Nanobody substitutions against PqqD

The target is the pyrroloquinoline quinone biosynthesis peptide chaperone PqqD from Myxococcota.

Target sequence: MTGHARPKLAKKVRLRFDAREGKWMVLAPERGLFLNGSAKEIVDLCDGTRTEDELVRALAEAHGAPHDVVAKDVAGVLSELRARVLLEPGT

Starting nanobody, numbered sequentially along the chain: QVQLVESGGGLVQPGGSLRLSCAASRSISIFDPTGWYRQAPGKERESVASHVSPRRTNYADSVKGRFTISRDNAKNTVYLQMNSLKPEDTAVYYCTTEASIPGRISWGQGTQVTVSS

Every structure and binding effect here is inferred by computation, not observed in an experiment.

1. Gly103→Ser. This CDR3 glycine uses its backbone to hydrogen bond with target Lys23 and the backbone of target Phe34. Predicted binding is stronger, and the mutant becomes the parent, the design that further substitutions are made on. Serine keeps bonds to both residues and adds packing against target Phe34 and Leu35, although binder Ser27 loses its bond to target Lys72. A small polar side chain probably fills spare room without disturbing the backbone pairing.

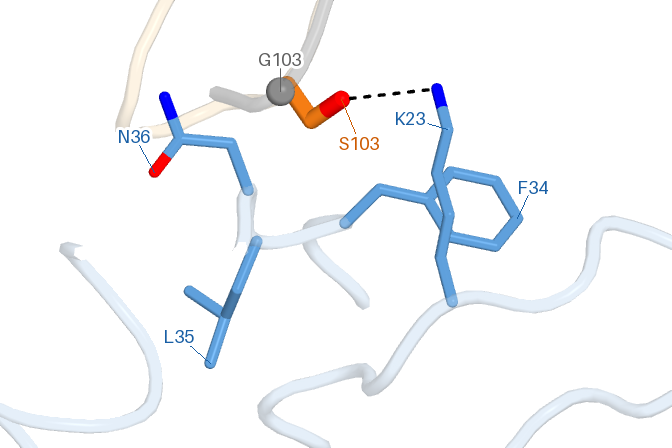
Gly103→Ser beside target Lys23, Phe34, Leu35 and Asn36, with the old residue gray, the new one orange and the target blue. Only one of the repeated predictions is pictured each time, with dashes for its possible hydrogen bonds; a bond that most other predictions lack is treated as absent in the text.

2. Phe31→His. In CDR1, the phenyl ring rests against target Ser38, His63, Val70 and Asp73. Computed binding goes down sharply, so phenylalanine stays. The mutant has no reliable bound pose. Histidine is also aromatic, but it is smaller and more polar, and likely a poor substitute in a partly hydrophobic site.

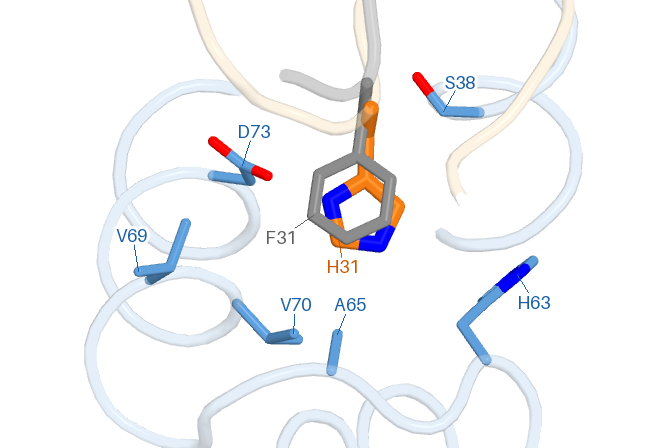
Phe31→His with target Ser38, His63, Val70 and Asp73.

3. Ser29→Ala + Ser103→Asp. Ser29 in CDR1 hydrogen bonds to target Asp73, while Ser103 holds target Lys23, Phe34 and Leu35. The pair is far inferior by the score and is dropped. Ala29 merely packs on Asp73, but Asp103 forms a salt bridge with Lys23, and the backbones of binder Ile30 and Phe31 gain bonds to Asp73. These contacts do not explain so large a loss, and neither substitution can be blamed alone.

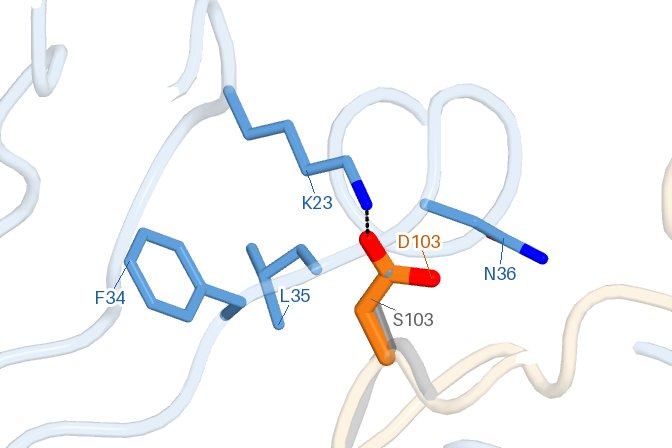
Ser103→Asp with target Lys23, Phe34, Leu35 and Asn36.

4. Ile105→Arg. This CDR3 isoleucine only grazes target Lys23. The result is a predicted loss, and the parent stands. Arginine finds no lasting contact with the target. A longer side chain may fit the loop less well, and a positive charge near Lys23 is unlikely to help, but the contacts establish no cause.

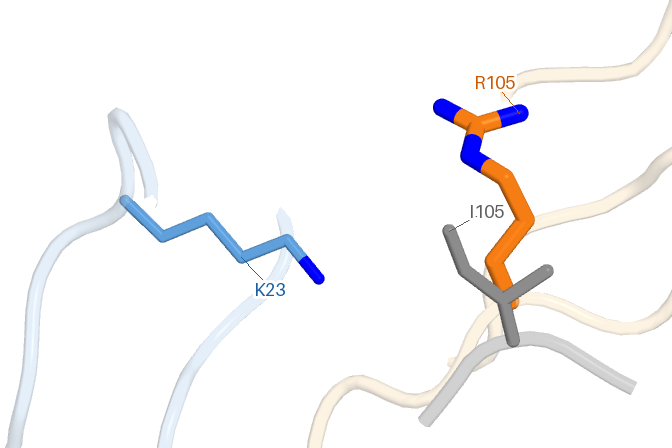
Ile105→Arg near target Lys23.

5. Pro33→Ile. The CDR1 proline packs against target Asn36. Computed binding goes up, and Ile33 is carried forward. It still touches Asn36, but its neighbors shift. Binder Ser29 now packs on target Asp73, and Ile30 trades target Val69 for Val70 and gains a backbone bond to Asp73. Meanwhile binder Phe31 leaves Val70, and Asp32 loses its bond to Asn36. Removing proline's backbone constraint plausibly lets the loop settle better.

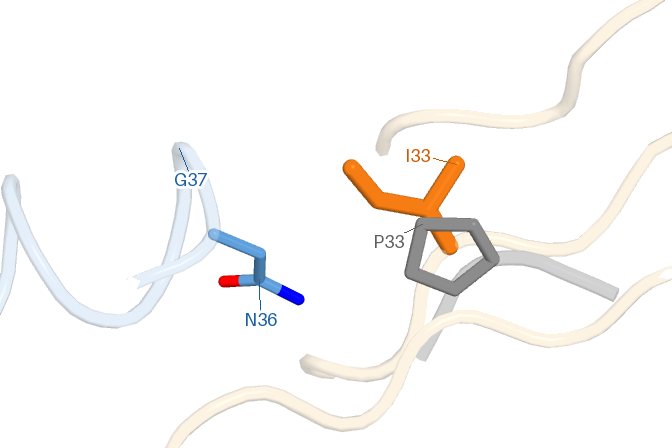
Pro33→Ile beside target Asn36 and Gly37.

6. Pro102→Val. This proline lies in CDR3, against target Leu33. Predicted binding is weaker, so the proline is retained. Valine gives up the Leu33 contact and forms a backbone bond with target Phe34, while binder Ile101 exchanges target Leu35 for Val77. Despite some added contacts elsewhere, the loop may depend on this ring for its shape and hydrophobic fit.

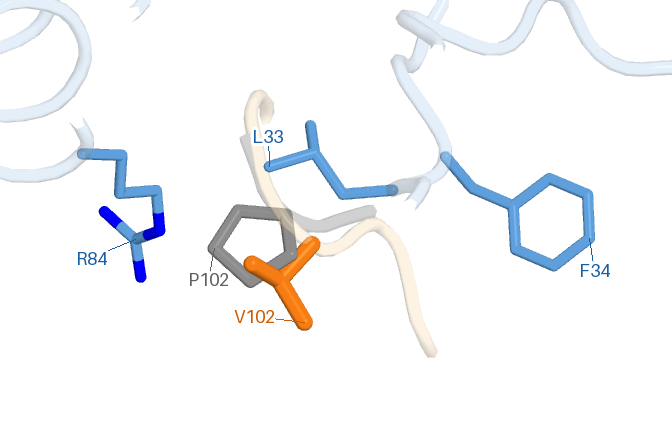
Pro102→Val with target Leu33, Phe34 and Arg84.

7. Pro54→Asp. Here a CDR2 proline sits against target His63. The mutant shows a large predicted loss and is discarded. No convincing complex emerges, so the reason is conjecture: aspartate loosens the loop and puts a charge where a nonpolar ring met the target.

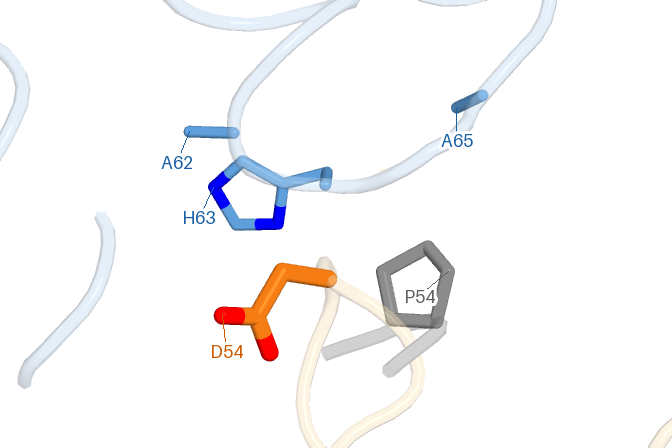
Pro54→Asp overlaid on the parent's pose, near target Ala62, His63 and Ala65.

8. Arg55→His. The CDR2 arginine hydrogen bonds to the backbone of target Glu61 and lies along target His63 and Gly64. Computed binding falls steeply, leaving the parent unchanged. The mutant cannot be placed with confidence. Histidine probably lacks the reach and positive charge that suit the exposed carbonyls at the end of this target helix.

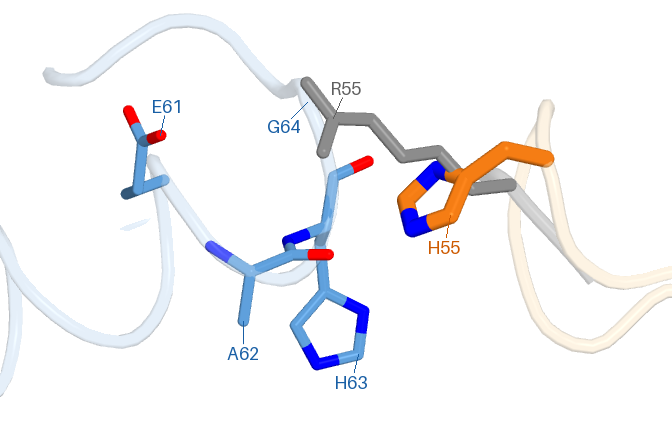
Arg55→His superimposed on the parent's pose, with target Glu61, Ala62, His63 and Gly64.

9. Ile105→Tyr. The isoleucine's only link to the target is its faint touch on Lys23. Predicted binding is much weaker, and tyrosine is not kept. There is no dependable pose, which so marginal a contact cannot explain. Arginine and tyrosine are both larger than isoleucine, so this position may matter for the nanobody's own loop packing.

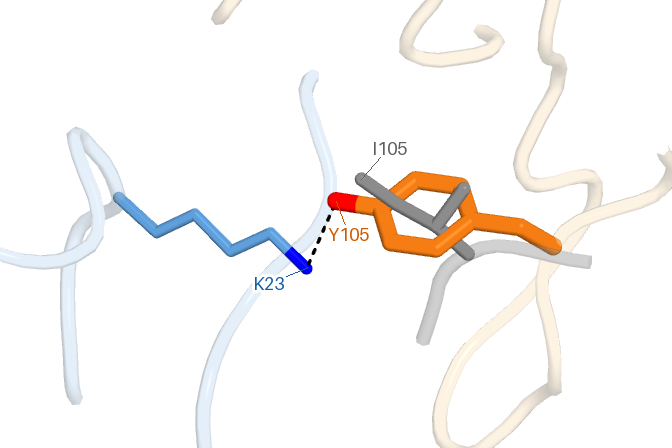
Ile105→Tyr next to target Lys23.

10. Phe31→Leu + Ile101→Tyr. In the current parent, Phe31 packs on target Ser38, Ile42, His63, Asp73 and Val74, and its backbone bonds to target Asn36. Ile101 in CDR3 touches target Leu33 and Leu35. By the score, the combination is greatly inferior, and both substitutions are dropped. The binding mode becomes uncertain. Leucine may underfill one site or tyrosine may crowd the other, and this mutant cannot separate the two.

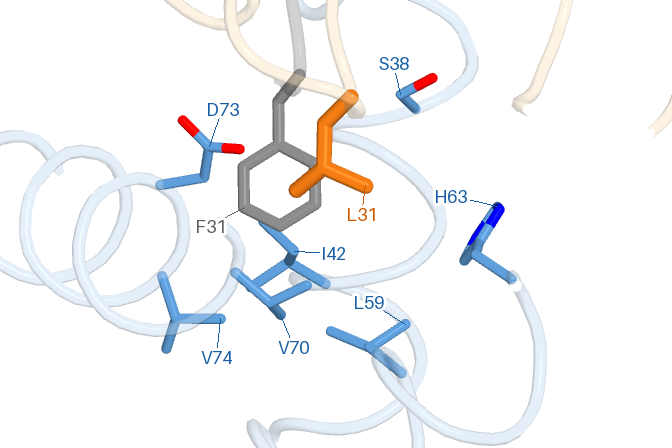
Phe31→Leu among target Ser38, Ile42, His63, Asp73 and Val74.

11. Phe31→Leu + Glu98→Trp. Phe31 occupies the same site between the target's helices. Glu98 in CDR3 makes a salt bridge with target Lys23, plus packing and a backbone bond with target Asn36. A large predicted loss follows, so the parent stays. No trustworthy pose is found. The pair removes both the phenyl ring and a charge match, either of which could be responsible.

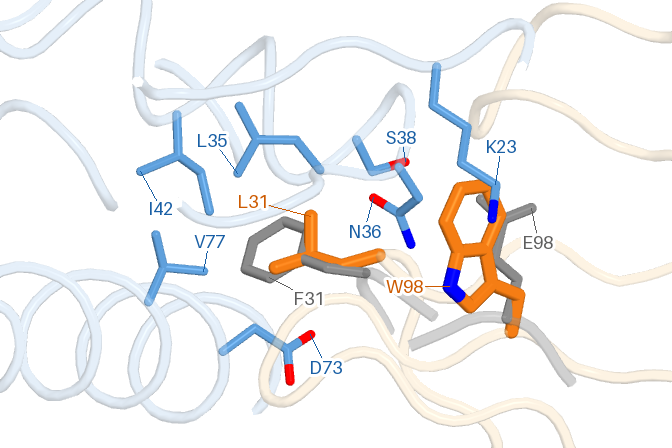
Phe31→Leu + Glu98→Trp with target Lys23, Asn36, Ser38, Ile42 and Asp73.

12. Glu98→Arg. This substitution alone reverses the charge of the residue that pairs with target Lys23 and touches target Asn36. Computed binding goes far down, and glutamate is retained. The model settles on no clear complex. Losing the salt bridge is the likely cost, as it may be with tryptophan, and arginine would also repel the lysine.

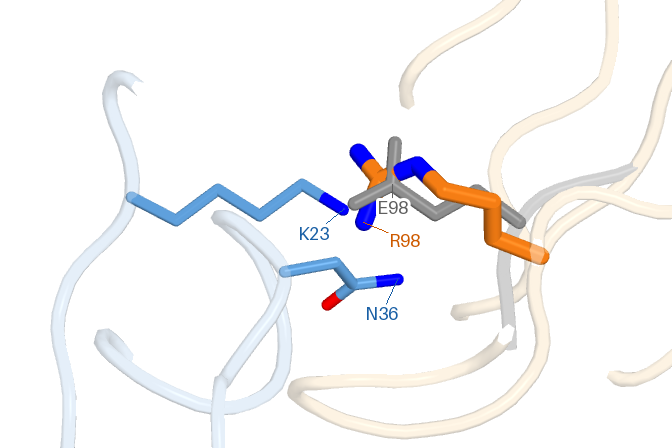
Glu98→Arg laid onto the parent's pose, beside target Lys23 and Asn36.

13. Arg55→Lys + Ile101→Leu. Arg55 contacts target Glu61, His63 and Gly64, and Ile101 contacts target Leu33 and Leu35. The mutant is superior by the score and becomes the parent. Lysine keeps arginine's partners, adding packing on target Ala62 and a backbone bond with His63. Leucine keeps isoleucine's and also reaches target Ala39, Glu80 and Leu81. Binder Ser53 gains bonds to His63 and Phe31 gains one to target Ser38, while binder Ser29, Ile30 and Pro54 each lose a packing contact. Both substitutions seem to refine the fit while preserving the chemistry, but their shares of the gain are unknown.

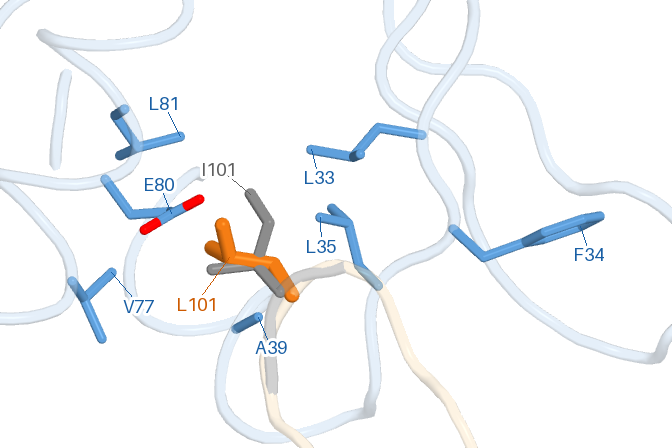
Ile101→Leu among target Leu33, Leu35, Ala39, Glu80 and Leu81.

14. Val52→Ile. This CDR2 valine just brushes target Ser38 and His63. Predicted binding is essentially unchanged, and the parent is kept. Isoleucine stays equally peripheral. Binder Phe31 picks up target Leu59 but loses its bond to Ser38, and binder Ser53 loses its bonds to His63. The extra methylene appears to bring no net benefit.

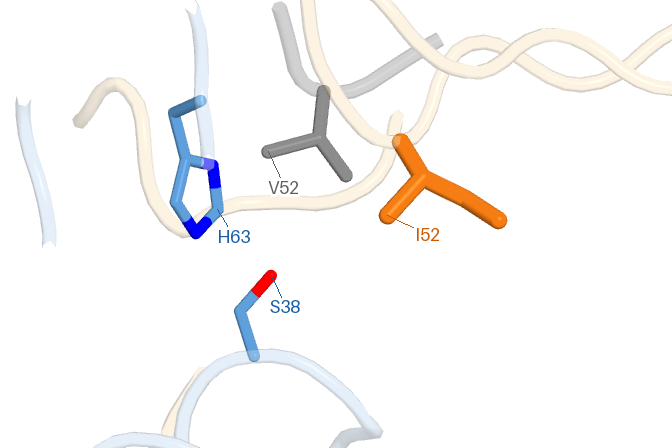
Val52→Ile near target Ser38 and His63.

15. Ser100→Ala. The CDR3 serine pairs backbone to backbone with target Asn36. Computed binding holds about level, so Ser100 remains. Alanine makes the same bond, suggesting that the main chain does the work here and the hydroxyl is dispensable.

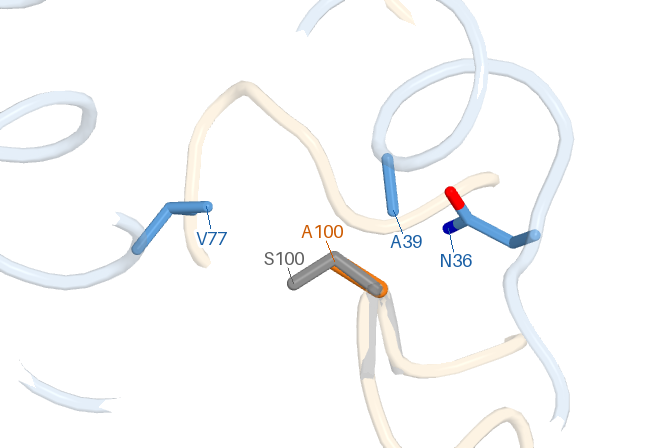
Ser100→Ala with target Asn36, Ala39 and Val77.

16. Ser103→Asn. Serine bonds to target Lys23 and the Phe34 backbone, and nestles against target Phe34, Leu35 and Asn36. The predicted loss is severe, and the mutant is set aside. It yields no credible pose. The space that accepts serine may be too tight for asparagine, which would also fit the result for the pair containing the similarly sized aspartate.

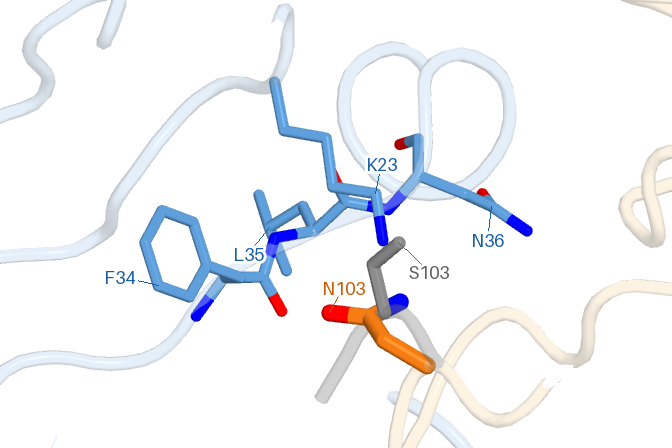
Ser103→Asn against target Lys23, Phe34, Leu35 and Asn36.

17. Phe31→Asp. The ring contacts target Ser38, Ile42, His63, Asp73 and Val74, while the backbone bonds to target Asn36 and Ser38. Predicted binding is far weaker, and phenylalanine stays. The bound arrangement is unresolved. Like histidine and leucine, aspartate probably cannot replace the large nonpolar ring, and it would also put a negative charge beside Asp73.

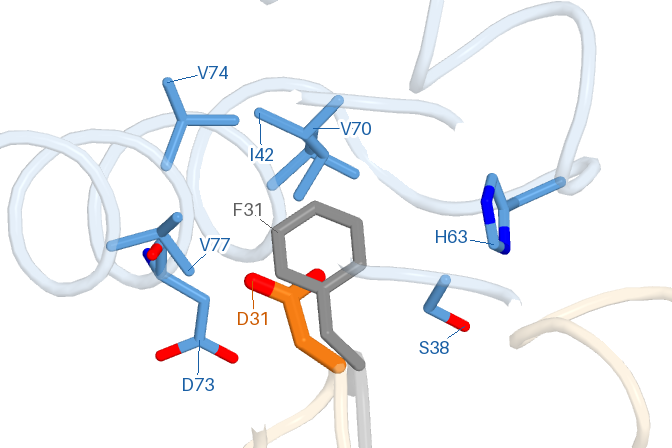
Phe31→Asp placed on the parent's pose, among target Ser38, Ile42, His63, Asp73 and Val74.

18. Ile30→Ala. This CDR1 isoleucine packs on target Asp73 and bonds to it through the backbone. Computed binding drops heavily, so the substitution is rejected. Alanine keeps the bond but loses the packing. Binder Phe31 shifts from target Val74 toward Val70, and despite a few new contacts, binder Ser53 and Lys55 lose bonds to the backbone of target His63 and Glu61. Isoleucine's bulk may help position both CDR1 and CDR2.

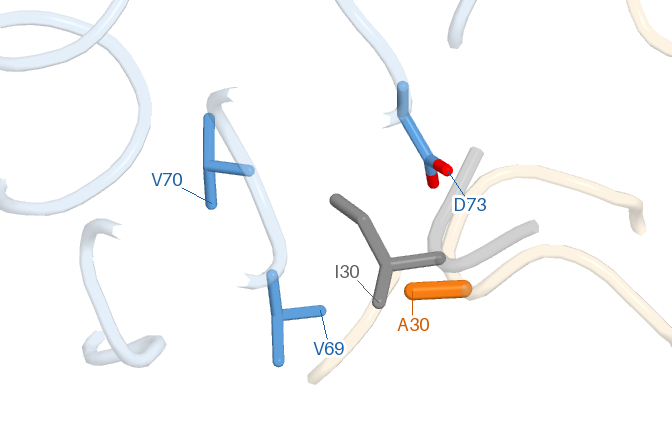
Ile30→Ala near target Val69, Val70 and Asp73.

The best design overall is mutant 13, which carries Pro33→Ile + Arg55→Lys + Ile101→Leu + Gly103→Ser. Its predicted binding is much stronger than that of the starting nanobody, and its interface is modelled with confidence.

Final sequence: QVQLVESGGGLVQPGGSLRLSCAASRSISIFDITGWYRQAPGKERESVASHVSPKRTNYADSVKGRFTISRDNAKNTVYLQMNSLKPEDTAVYYCTTEASLPSRISWGQGTQVTVSS

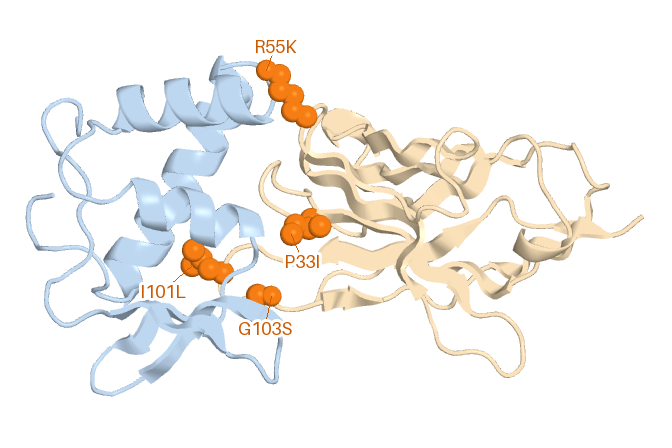
The whole final complex, with the target pale blue, the binder pale orange and the side chains that differ from the start as orange spheres.

The predictions favor a binder that engages this target with all three loops. In CDR1, they favor phenylalanine at 31, between target Ser38, Ile42, His63, Asp73 and Val74, supported by bulky isoleucines at 30 and 33. In CDR2, they favor proline at 54 and a long, positive side chain at 55 reaching target Glu61 through Gly64. Binder Ser53 also bonds to target His63, and Arg56 forms a salt bridge with target Glu41, though neither was varied.

In CDR3, the predictions favor glutamate at 98 opposite target Lys23, an aliphatic residue at 101 against target Leu33, Leu35 and Leu81, proline at 102 and a small serine at 103. The backbone of this loop should keep its bonds to target Phe34 and Asn36.

Positions 52 and 100 tolerate the conservative substitutions tried, with no predicted gain. The changes to avoid, by these calculations, are smaller or polar residues at 31, trimming 30, replacing the prolines at 54 and 102, histidine at 55, a positive charge at 98, and larger side chains at 103 or 105.